Designing a minibinder against a MoaD/ThiS family protein from Bacillota

Target sequence: MEPIKVSVRGHVIKYFPGEQERFEFVSEGPISILDMLKALSVDPLLIMMVNVNGVKQPKTAMLQPGDDVLLFSPPAGG

Starting binder: DYEEFNKMQTQIMRRIRDAIKNGEPDDDIEKLFRKLAKKFFKKLKKRGISKELRDFYFDAFVDDLRIIAPKKLFEKLLKSLKEVKKEVEN

All structures and binding effects here are computed, not measured.

1. Q: What predicted verdict would you give N6D with I67V for binding the target?
A: Very favourable; binding goes far up. D6 keeps the hydrogen bond to target H11 and adds one to S73, plausibly because a carboxylate offers two acceptor oxygens. The smaller V67 keeps target L34 but leaves K59, and binder R66 gains target T60. Neither mutation is isolated. Both enter the parent sequence, the running best on which each round builds.

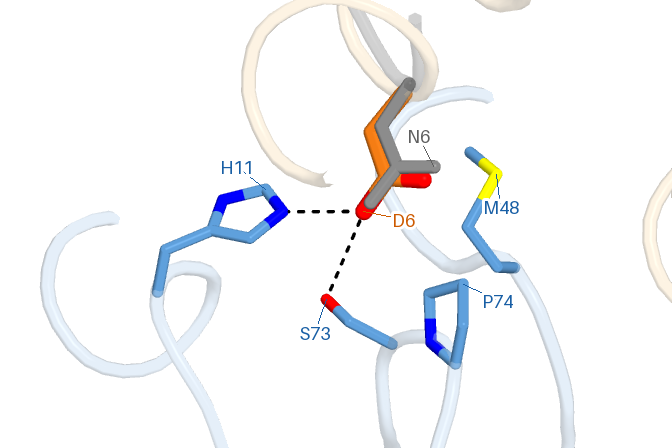
N6D (old side chain gray, new orange) with target H11, M48, S73 and P74 (blue). Here and below, any dashes link polar atoms that lie close in one sampled model; the text goes by what most predictions agree on, which may be fewer bonds.

2. Q: Would R17W with R66H make predicted binding worse or better?
A: Far worse, so the parent sequence stays. W17 still lies against target L45 but cannot replace arginine's salt bridge to D43, while H66 only grazes target T60. Either loss could contribute.

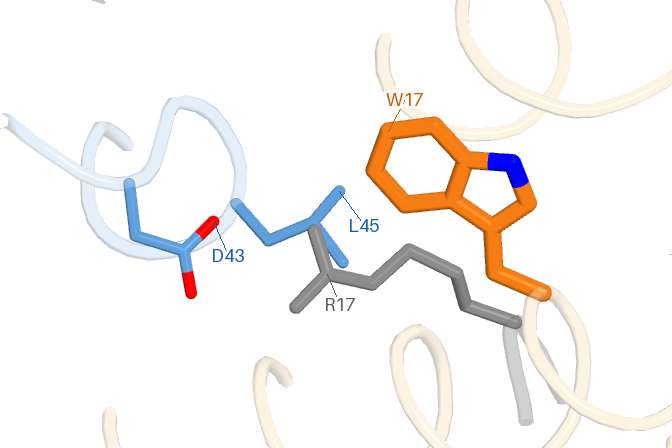
R17W beside target D43 and L45.

3. Q: After L53D and D63P, is the binder expected to attach better?
A: No, far less well, and both are discarded. Binder position 53 loses target P74, and position 63 loses target P58. Binder D59's salt bridge and R66's contact also go, suggesting that proline distorts helix 3.

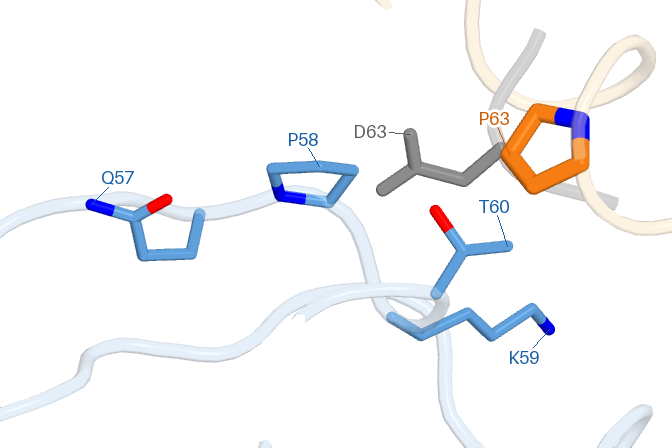
D63P with target Q57, P58, K59 and T60.

4. Q: Is Q9L with D64N predicted to improve on the parent sequence?
A: Yes, an improvement, and both are kept. Leucine offers target M48 a nonpolar partner, which may suit it better than glutamine. N64 stays against target L45 and exchanges a salt bridge to target K59 for a hydrogen bond, while binder D63 takes over the charge pairing.

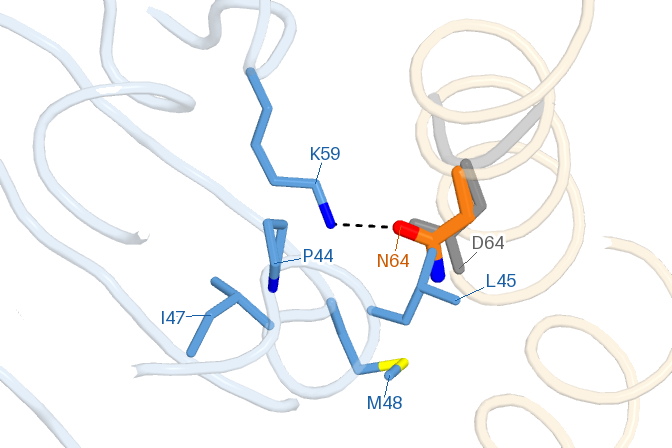
D64N with target P44, L45, I47, M48 and K59.

5. Q: Judge Y2M with N64Y: does predicted binding drop?
A: Yes, sharply, and neither is kept. Y2 previously touches target P75 and A76, and N64 target L45 and K59. The variant cannot be placed reliably, so no new contacts explain the result.

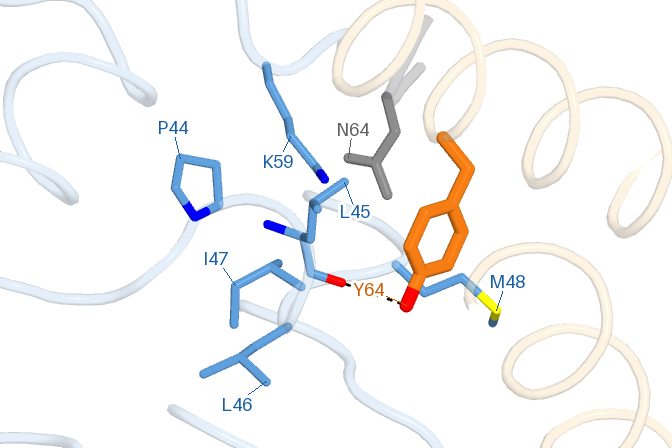
N64Y with target residues including L45, M48 and K59.

6. Q: What is the computed verdict on D6E with R14K?
A: Unfavourable; binding goes down, and the parent sequence stands. E6 retains the hydrogen bonds to target H11 and S73, though its extra length may fit less comfortably. The lysine at binder position 14 loses arginine's salt bridge to target D43, and binder D63 loses its own. This round cannot separate the causes.

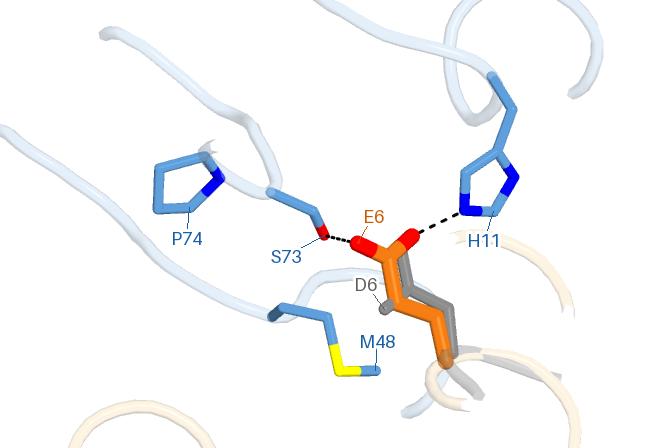
D6E with target H11, M48, S73 and P74.

7. Q: Would L53I with F56Q make modelled binding worse or better?
A: Better, and both join the parent sequence. Binder position 53 moves from target P74 to P75. Q56 gives up phenylalanine's contacts with target M48 and S73 but reaches P75 and hydrogen bonds to the A76 backbone. An amide may suit this loop's available backbone, although the two mutations share the credit.

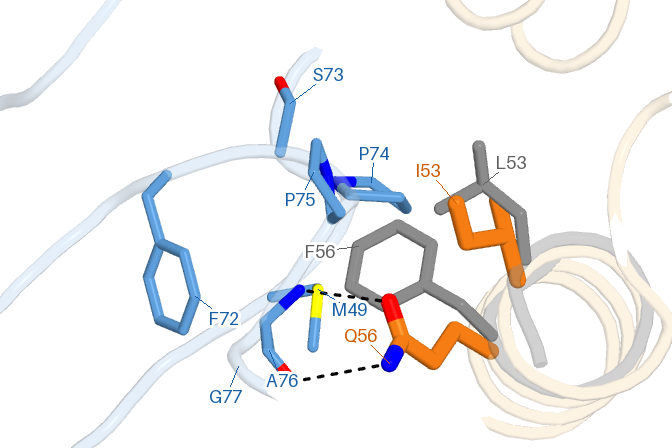
F56Q and L53I with target residues including M49, P74, P75 and A76.

8. Q: After D6N and D63E, is the binder predicted to attach better?
A: No, less well, so neither is retained. N6 bonds to target H11 and the P74 backbone but loses S73. E63 keeps the hydrogen bond to target K59's backbone without the salt bridge. Aspartate's charge may matter at the first site and its length at the second.

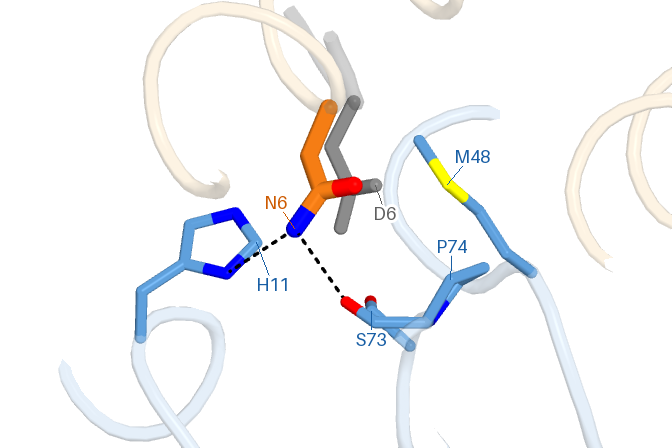
D6N with target H11, M48, S73 and P74.

9. Q: Is D6T with T10V a predicted improvement?
A: No, a large step backward, and both are dropped. T6 loses the hydrogen bond to target S73. V10 still touches target L45 and L46 but has no hydroxyl for the L45 backbone, and binder R17 disengages. Similar shape seems insufficient without these polar bonds.

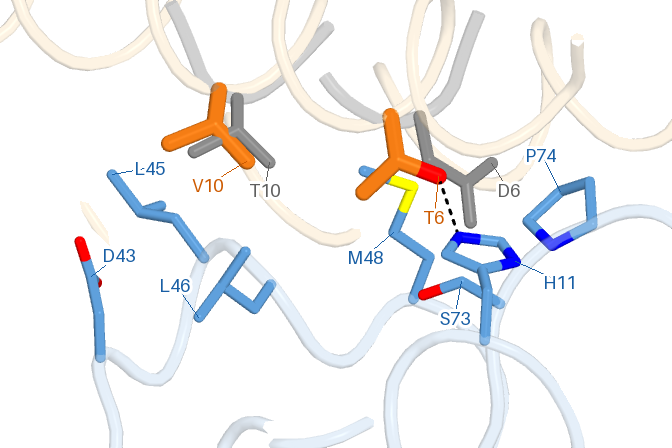
D6T and T10V with target residues including H11, L45, L46 and S73.

10. Q: Judge D6N with D63N: does computed binding drop?
A: Yes, it drops, leaving the parent sequence unchanged. N6 touches target H11 but bonds to neither it nor S73. N63 bonds to the target backbone at M48 and K59 but, being neutral, forms no salt bridge. Binder E3 also loses its bridge to target K14. The missing charges plausibly contribute.

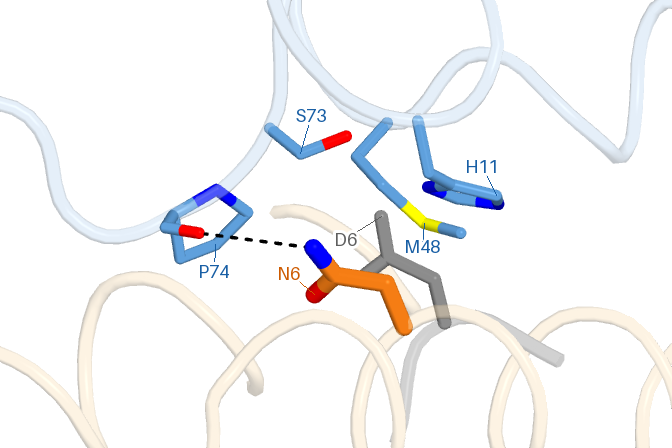
D6N near target H11, M48, S73 and P74.

11. Q: What predicted verdict would you give R14K with I20V?
A: Neutral; binding is about flat, and neither is adopted. Binder position 20 has no lasting target contact either way. Position 14 again loses its bridge to target D43, which suggests that this bridge is dispensable and that D6E is the likelier cause in round 6.

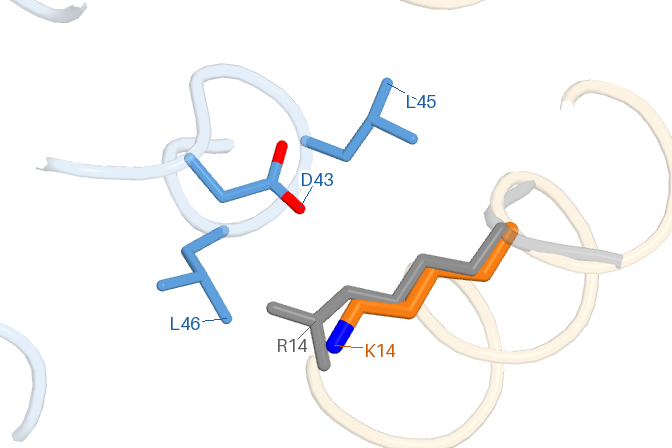
R14K beside target D43, L45 and L46.

12. Q: Would E3V with Y57Q make predicted binding worse or better?
A: Worse, so both are set aside. V3 gains target P74 and A76 but forfeits the salt bridge to target K14. Binder Q57 loses tyrosine's contact with target P74 and only brushes M48. The new nonpolar contacts apparently fail to compensate.

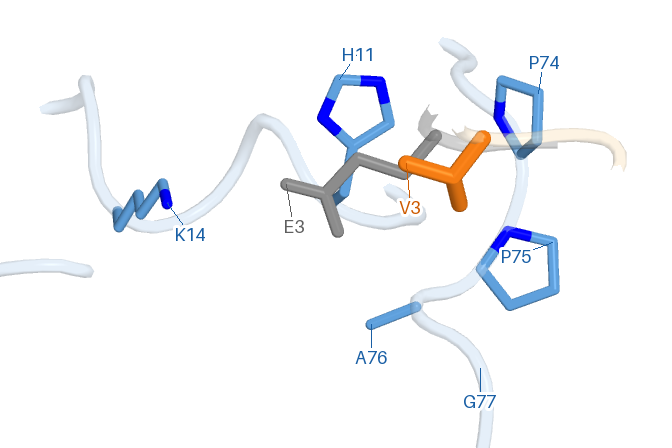
E3V with target residues including H11, K14, P74 and A76.

13. Q: After E52K and D59L, is the binder expected to attach better?
A: No, about as before, so the parent sequence stays. Binder position 52 makes no stable contact with either charge. L59 gives up the salt bridge to target K56, which therefore seems to contribute little.

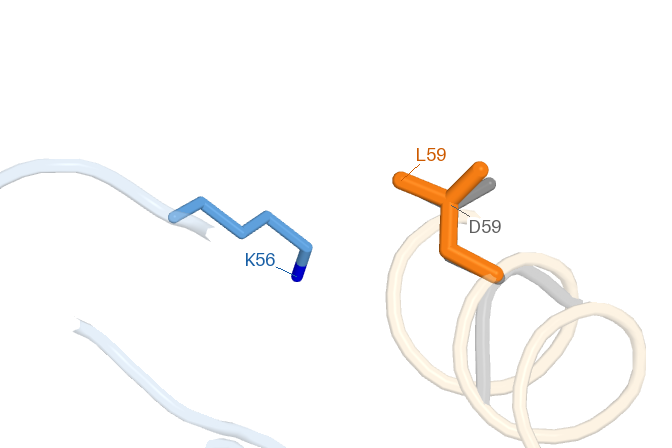
D59L beside target K56.

14. Q: Is D6N with Y57R predicted to improve on the parent sequence?
A: No, it is a large step backward and is discarded. Both new residues bond to target P74's backbone, but N6 loses the hydrogen bonds to target H11 and S73. Binder E3 loses its salt bridge, and Q56 leaves target M49 and P74. The backbone bonds appear a poor exchange.

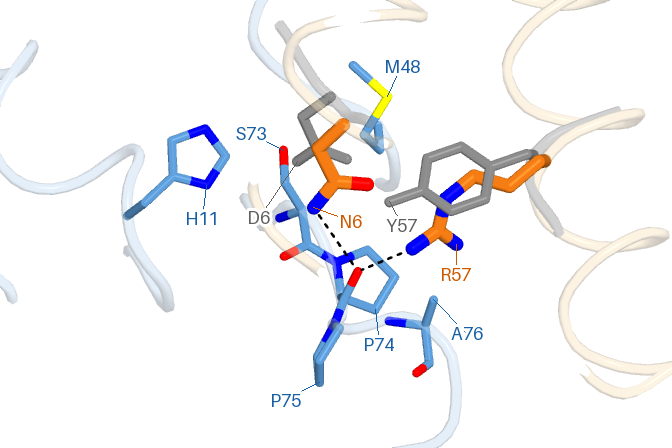
D6N and Y57R with target residues including H11, S73 and P74.

15. Q: Judge E3R with Q56Y: does modelled binding drop?
A: Yes, it drops, and neither is kept. R3 puts a positive charge near target K14, turning a salt bridge into likely repulsion. Y56 still covers target M49, P74 and P75 but loses the A76 backbone bond. Either change could be responsible.

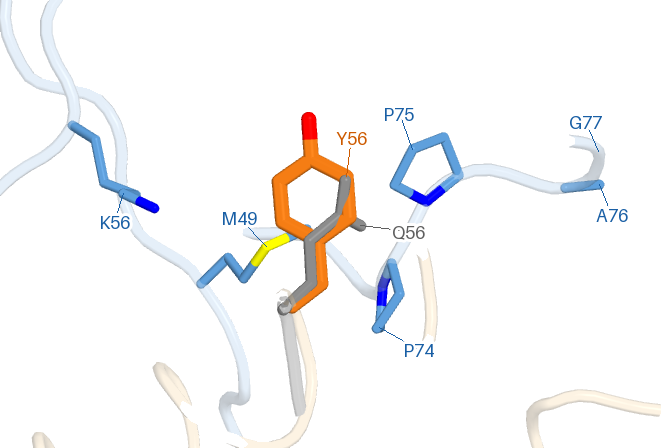
Q56Y with target residues including M49, P74, P75 and A76.

16. Q: What is the computed verdict on R17P with E52F?
A: Very unfavourable; binding falls steeply, and both are rejected. The variant's placement is too uncertain to read contacts. Proline cannot reproduce R17's salt bridge to target D43 and may disrupt helix 1, whereas binder E52 has no steady contact to lose.

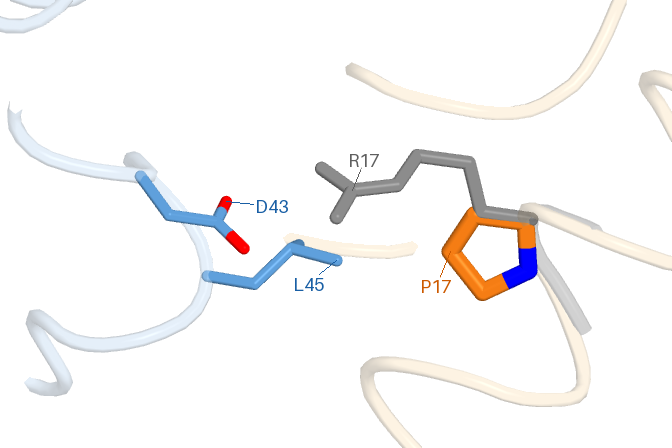
R17P, overlaid on the parent's pose, with target D43 and L45.

17. Q: Would Y2R with D6L make predicted binding worse or better?
A: Far worse, so the parent sequence stands. L6 touches target H11, M48 and S73, but its side chain cannot hydrogen bond, perhaps leaving polar groups unsatisfied. Binder position 2 moves from target P75 to A76, and binder Q56 loses its backbone bond there.

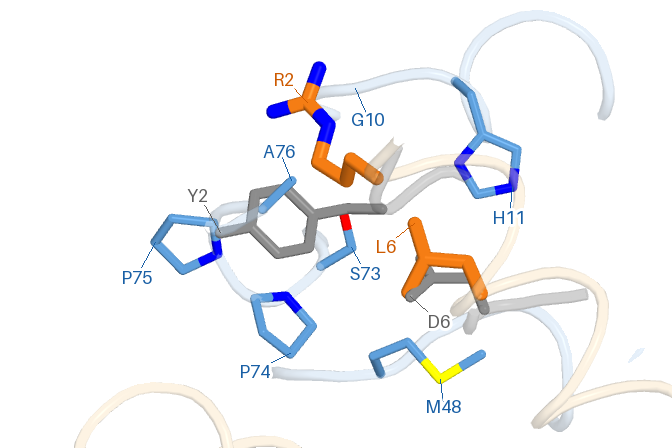
D6L and Y2R with target residues including H11, S73, P75 and A76.

18. Q: After R17K and Y57L, is the binder predicted to attach better?
A: No, far less well, and neither is retained. Although still positive, K17 loses the bridge to target D43 and scarcely reaches L45. L57 keeps target P74, but the binder shifts, losing Q56's backbone bond and D63's salt bridge. Arginine's reach may matter, though Y57L could also contribute.

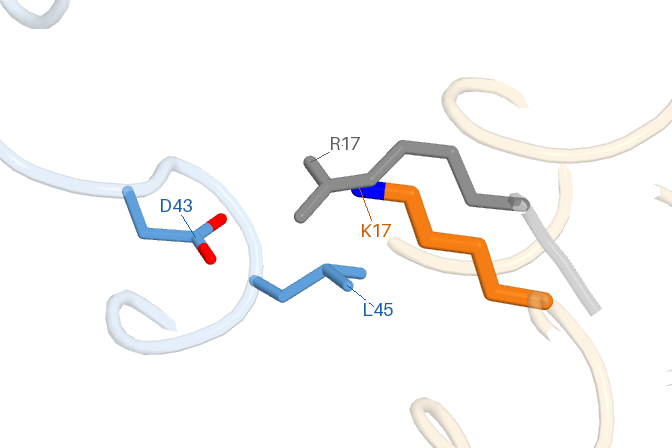
R17K beside target D43 and L45.

19. Q: Is R14M with N64W a predicted improvement?
A: No, a large step backward, and both are dropped. M14 trades the bridge to target D43 for contact with L45. W64 adds target L34, P44 and an I47 backbone bond but loses the K59 hydrogen bond. Binder Q56 and R66 lose target A76 and T60 respectively, suggesting that the bulky ring displaces other contacts.

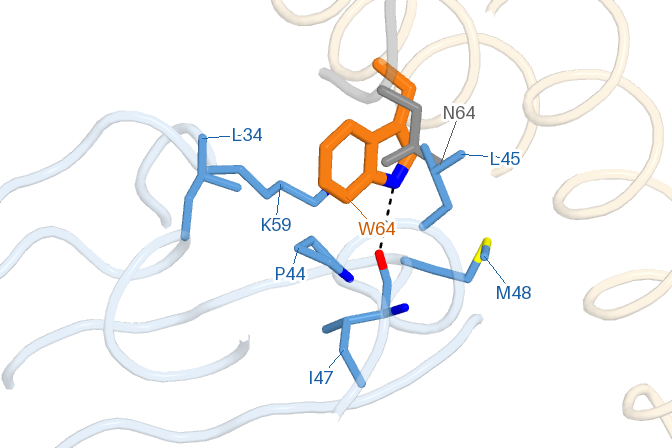
N64W with target residues including L34, P44, L45, I47 and K59.

The best design comes from round 7, carries N6D, Q9L, L53I, F56Q, D64N and I67V, and is predicted to bind far better than the start, with a confidently modelled interface.

Final binder: DYEEFDKMLTQIMRRIRDAIKNGEPDDDIEKLFRKLAKKFFKKLKKRGISKEIRDQYFDAFVDNLRVIAPKKLFEKLLKSLKEVKKEVEN

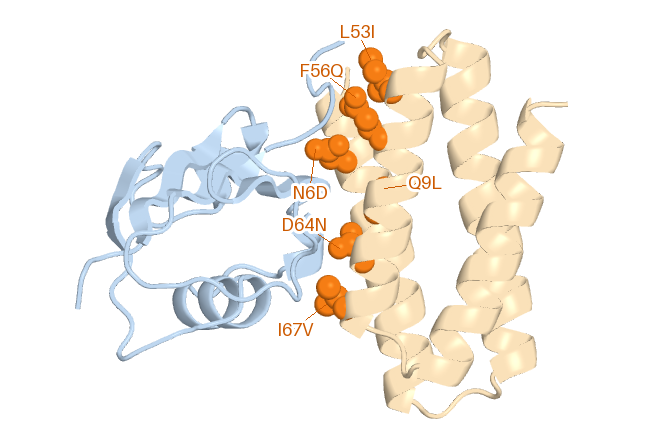
The final complex, with the target pale blue, the binder pale orange and side chains changed from the start as orange spheres.

On binder helix 1, the predictions favour aspartate at position 6, bonding to target H11 and S73; every variant replacing it fares worse, though always alongside another mutation. They also favour an acid at 3 for target K14, threonine at 10 for the target L45 backbone, and arginine at 17 for target D43. Nonpolar L9 and M13 cover target M48 and L45.

On helix 3, they favour I53, Q56 and Y57 along the target's P74 to A76 loop, aspartate at 63 and a small amide at 64 for target K59, and V67 against target L34. The salt bridges from binder positions 14 and 59 seem more expendable. The predictions argue against proline in these helices, large aromatics at 64, positive charge at 3, and trading the central hydrogen bonds for nonpolar contact.